A surface crowded with glutamate and aspartate poses a chemical problem: its carboxylates are well solvated, and a binder that covers them must compensate for the water it displaces. The site considered here, on a DUF7111 family protein from the Rhizobium/Agrobacterium group, is largely helical and mixes such acids with basic and nonpolar residues. The binder is a 122-residue nanobody, numbered sequentially rather than by an antibody scheme. All structures and binding outcomes are computational estimates, and none has been measured.

Target sequence: MATDIDIKAQALSSARTRILALQEQMTERVLAMAAEVEKLMDVVSATEAKAFLKARCNLPAVELSTYVGFEKALKGAEEVLRTGRVSFPVVKALVAADADTREDVLARIAAGAQIDTREKQALASPVPLSPLSL

Starting nanobody: QVQLVESGGGSVQAGGSLRLSCAASGSIFSRLLFGWYRQAPGKQRELVAAIASSGRPAYADFVKGRFTISRDNAKNTVYLQMNSLKPEDTAVYYCKAELFGARSRSEPYGYWGQGTQVTVSS

Each variant is built on the baseline, the best design so far, and compared with it. The first baseline is the starting nanobody, which cannot be placed on the target with confidence.

## Variant 1: R31D and A102E

Together, R31D and A102E yield a binder predicted to grip the target less firmly than the baseline. These CDR1 and CDR3 substitutions add negative charge, which may be unwelcome near an acidic surface. Neither design has a reliable pose, however, and the two effects cannot be separated. Both substitutions are dropped.

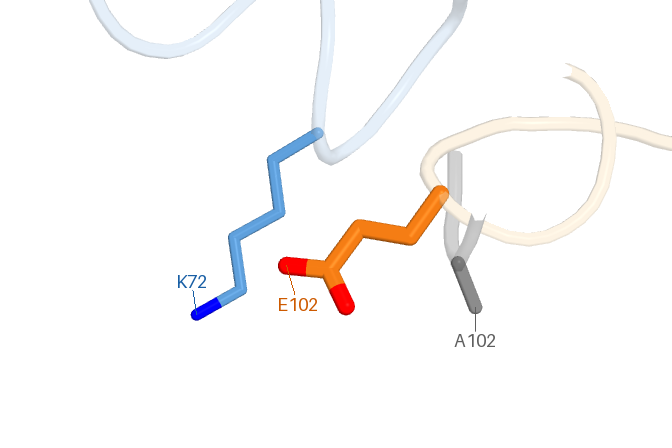
A102E is shown near target Lys72, with the old side chain gray, the new one orange and target residues blue. Throughout, dashed lines are the polar contacts of just the one model drawn; the text follows the consensus of the predictions, so the two can differ.

## Variant 2: G101R

Against the target, G101R makes for a worse binder in the prediction and is discarded. It puts a long cationic side chain on a flexible CDR3 position. Placement remains uncertain, so no contact accounts for the loss.

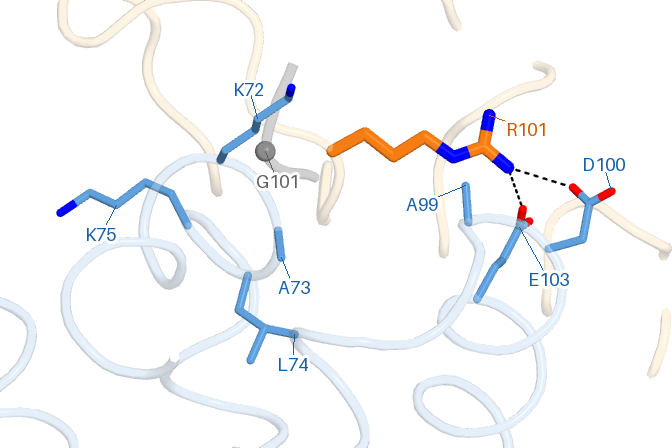
G101R is shown among target residues including Lys72, Lys75, Asp100 and Glu103.

## Variant 3: G101S

G101S renders the nanobody less potent in modelled binding, again without a dependable pose. Since small serine and large arginine both do worse, the loop may need the backbone freedom of glycine. Binder Gly101 stays.

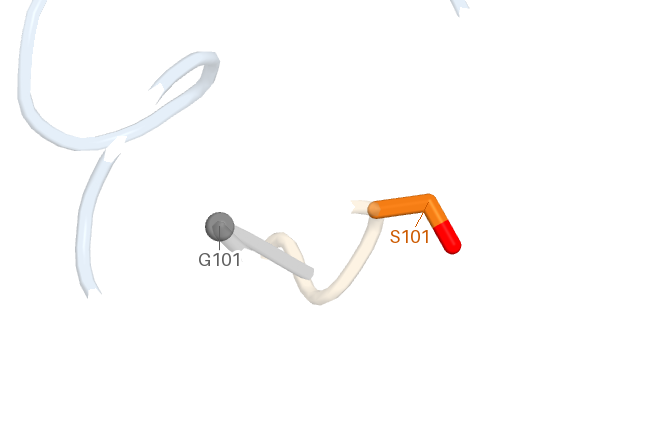
G101S is shown with the old binder laid onto the new pose and no target residue close enough to draw.

## Variant 4: L33M and A102E

The predicted effect of L33M with A102E is that binding gets neither appreciably stronger nor weaker. The pair puts a more flexible hydrophobic side chain in CDR1 and an acid in CDR3. With the complex still unresolved, two neutral changes cannot be told from two that cancel. Neither is adopted.

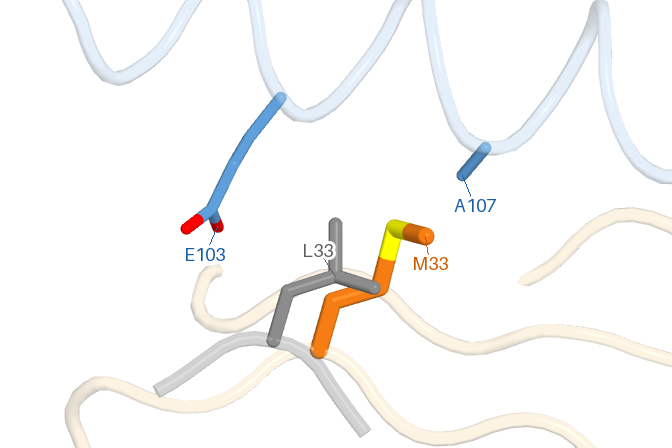
L33M is shown beside target Glu103 and Ala107.

## Variant 5: S106G

The S106G variant is expected to bind about as strongly as the baseline. Removing this CDR3 hydroxyl and loosening the backbone leaves the binding mode undefined, and the baseline stands.

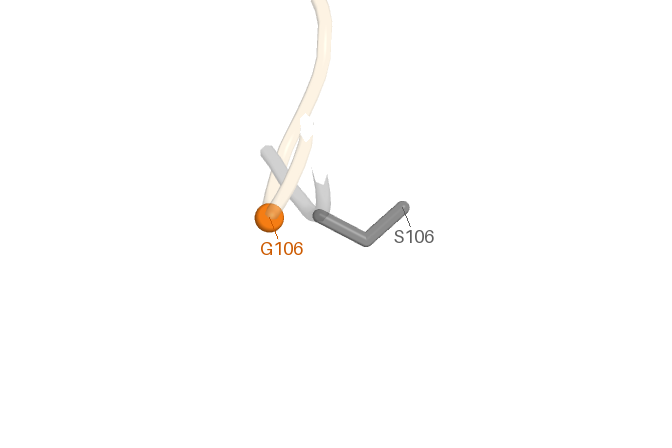
S106G is shown with the old binder laid onto the new pose and no target residue within drawing range.

## Variant 6: P57G

Computed binding after P57G is weaker, so the proline is kept. Glycine may loosen a CDR2 conformation that proline restrains, although there are no trustworthy contacts to test that idea.

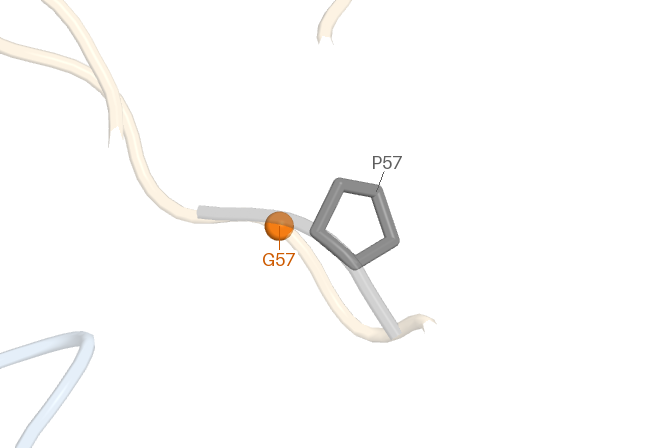
P57G is shown with no target residue near enough to appear.

## Variant 7: E98W

E98W yields a binder predicted to hold the target more firmly, and it becomes the baseline. A credible pose now emerges, in which the new CDR3 tryptophan rests against target Val80. The indole offers a broad nonpolar face to the valine, and removing a carboxylate may also ease repulsion from nearby target Glu79.

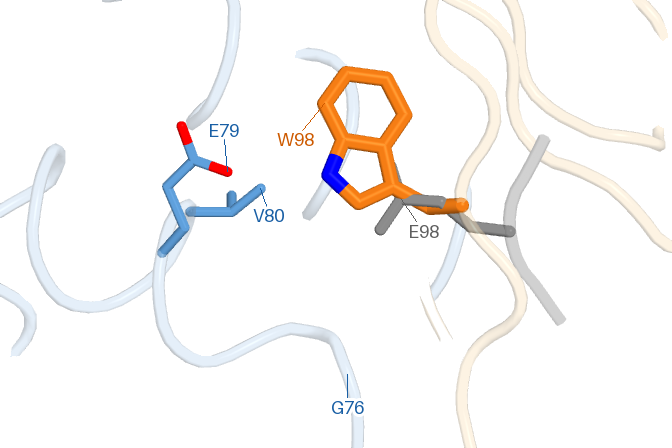
E98W is shown with target Gly76, Glu79 and Val80.

## Variant 8: F100L

Against the target, F100L makes for a poorer binder by prediction. In the baseline, CDR3 Phe100 lies across target Gly76, Ala77 and Leu106; with leucine, the pose becomes uncertain again. A flat ring plausibly covers these small residues and reaches the target leucine better than a shorter, branched chain can. Phenylalanine is retained.

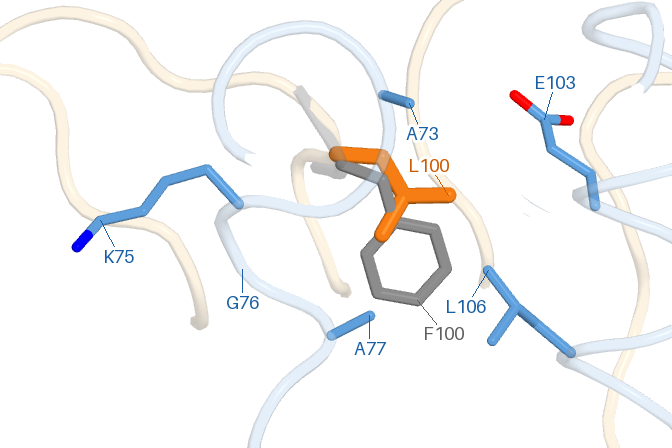
F100L is shown with target residues including Gly76, Ala77, Glu103 and Leu106.

## Variant 9: L33M

L33M renders the nanobody far more potent in predicted binding and is carried forward. Binder Leu33 contacts target Glu103 and Ala107, whereas methionine contacts Leu106 and Ala107, and binder Phe100 gains a contact with target Glu103. The unbranched side chain appears to fit further into the nonpolar patch beside Phe100. The same substitution shows no benefit in variant 4, perhaps because that design lacks Trp98 or also carries A102E.

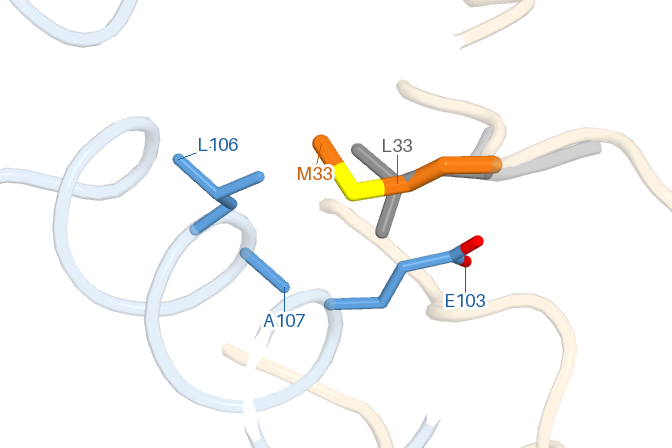
L33M is shown against target Glu103, Leu106 and Ala107.

## Variant 10: R56L

The expected effect of R56L is that binding gets weaker, and it is set aside. CDR2 Arg56 lies against target Asp104 and forms a salt bridge with it. Leucine still touches Asp104 and adds target Pro131, but this modest nonpolar contact apparently does not repay the lost ion pair.

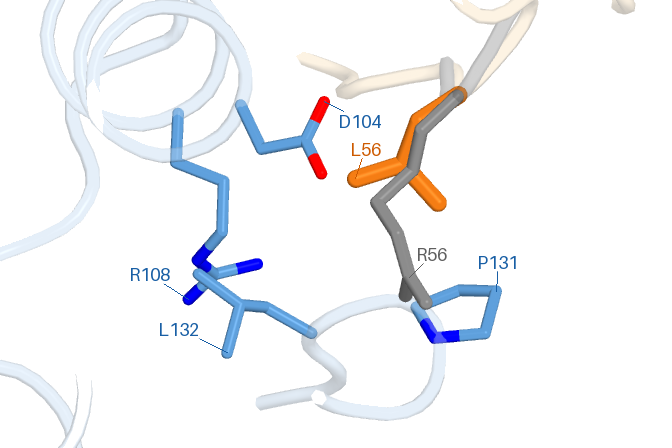
R56L is shown with target Asp104, Arg108, Pro131 and Leu132.

## Variant 11: R31D and R56F

The variant combining R31D and R56F is predicted to bind more strongly, and both substitutions enter the baseline. Binder Arg31 only grazes target Glu103, and aspartate makes no persistent contact in its place. Phe56 gives up the salt bridge but spreads over target Asp104, Arg108, Ser130 and Pro131. In CDR3, Ser104 gains a hydrogen bond to the backbone of target Lys75.

An aromatic ring suits proline and arginine neighbors, and its wider coverage could compensate for the salt bridge where leucine does not. That remains an inference, because neither substitution is tested alone.

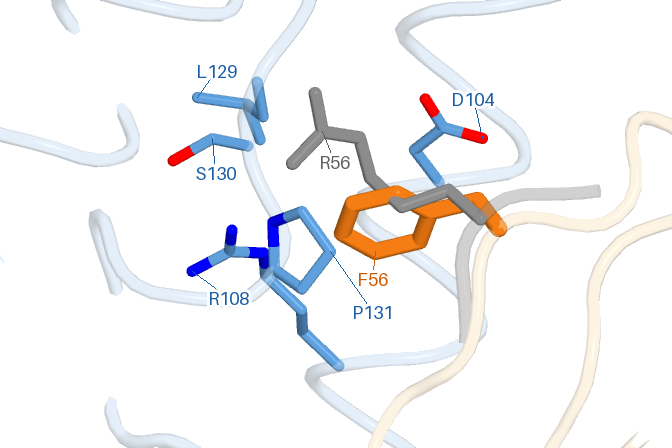
R56F is shown with target Asp104, Arg108, Leu129, Ser130 and Pro131.

## Variant 12: F100L and A102S

Modelled binding after F100L and A102S is much weaker, and both are rejected. Binder Leu100 keeps target Gly76 and Ala77 but loses Glu103 and Leu106. Binder Met33, which also touches target Glu103 in the current baseline, loses that contact. Where binder Ala102 forms a main-chain hydrogen bond with the backbone of target Glu71, serine merely brushes Glu71 and Lys72. Variant 8 suggests that removing the ring contributes, although the serine's share is unknown.

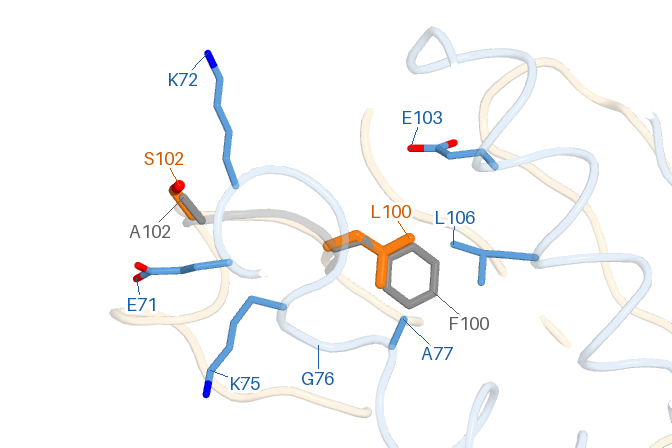
F100L and A102S are shown with target residues including Glu71, Lys72, Gly76, Ala77, Glu103 and Leu106.

## Variant 13: A102E and E107L

A102E with E107L yields a binder predicted to grip about as firmly as the baseline, which is left unchanged. Binder Glu102 trades the backbone hydrogen bond to target Glu71 for packing against Glu71 and Lys72, possibly an even exchange. Binder position 107, also in CDR3, makes no lasting target contact as either glutamate or leucine.

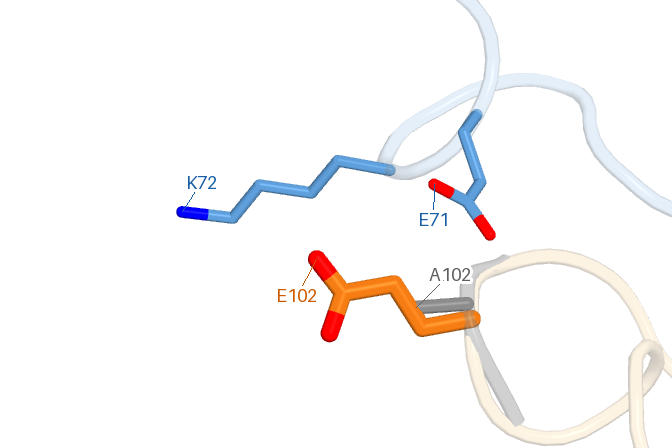
A102E is shown beside target Glu71 and Lys72.

## Variant 14: A52Y and R105N

Against the target, A52Y with R105N makes for a far worse binder in the model, with no reliable pose, and neither is kept. In the baseline, CDR2 Ala52 sits against target Glu103, where tyrosine may be too bulky. CDR3 Arg105 contacts target Glu38 and Lys75 and forms salt bridges with Glu38, Asp42 and Glu71, which a short, neutral asparagine cannot reproduce. Either substitution, or both, could explain the loss.

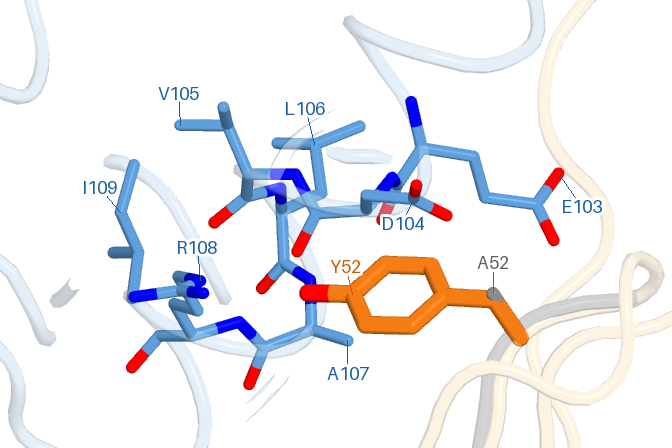
A52Y is shown with the variant laid onto the earlier design's pose, near target residues including Glu103, Asp104 and Ala107.

## Variant 15: S54N

S54N renders the nanobody much less potent in computed binding and is not retained. CDR2 Ser54 hydrogen-bonds to target Asp104, whereas asparagine loses that bond and only skims target Asp100 and Glu103. In CDR3, Ala102 loses its backbone bond to target Glu71, and Arg105 no longer packs against target Glu38. These distant losses suggest that the longer amide shifts the whole nanobody.

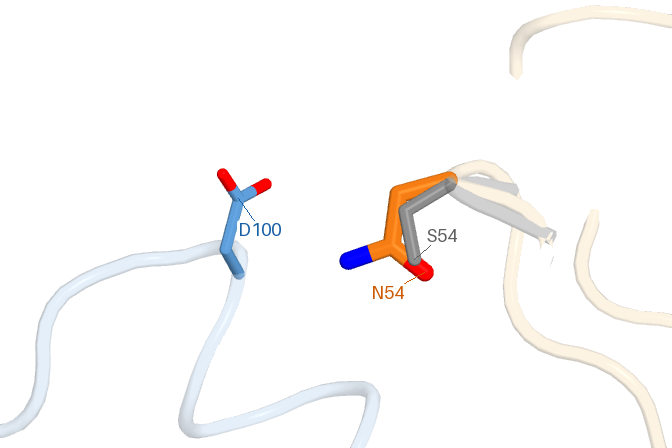
S54N is shown near target Asp100, with the old binder laid onto the new pose.

## The resulting design and what the site favors

The best design overall is variant 11, which carries R31D, L33M, R56F and E98W. It has a confidently modelled interface and is predicted to bind far better than the starting nanobody.

Final nanobody: QVQLVESGGGSVQAGGSLRLSCAASGSIFSDLMFGWYRQAPGKQRELVAAIASSGFPAYADFVKGRFTISRDNAKNTVYLQMNSLKPEDTAVYYCKAWLFGARSRSEPYGYWGQGTQVTVSS

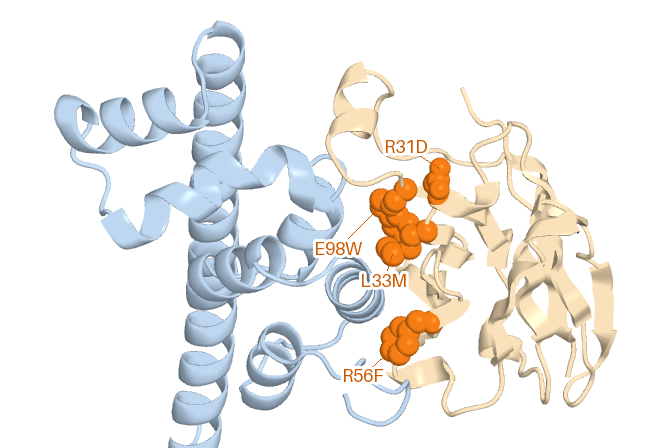
The whole final complex is shown with the target pale blue, the binder pale orange and the side chains that differ from the start as orange spheres.

The predictions favor a nonpolar core shaped to the target: binder Trp98 against target Val80, Phe100 across Gly76, Ala77 and Leu106, and flexible Met33 against Leu106 and Ala107. Framework Leu47 extends this surface to target Ala110 and Ala111. Beside target Arg108 and Pro131, an aromatic residue at binder position 56 appears suitable, though it is seen only together with R31D.

The target's acids are met by polar partners. Binder Ser53 and Ser54 hydrogen-bond to target Glu103 and Asp104, respectively, Lys96 pairs with target Glu79, and Arg105 engages the target's Glu38, Asp42 and Glu71 cluster. Binder Gly101, Ala102 and Ser104 bond to the target backbone at Glu71, Lys75 and Gly76. Several of these contacts are never tested by a single substitution.

The predictions disfavor leucine at binder position 56 or 100, asparagine at 54, and the tested replacements of Pro57 and Gly101. They also argue against enlarging Ala52 while removing the charge of Arg105. Overall, they favor broad rings and an adaptable methionine on the exposed nonpolar patches, with short hydroxyl and long basic side chains at the carboxylates.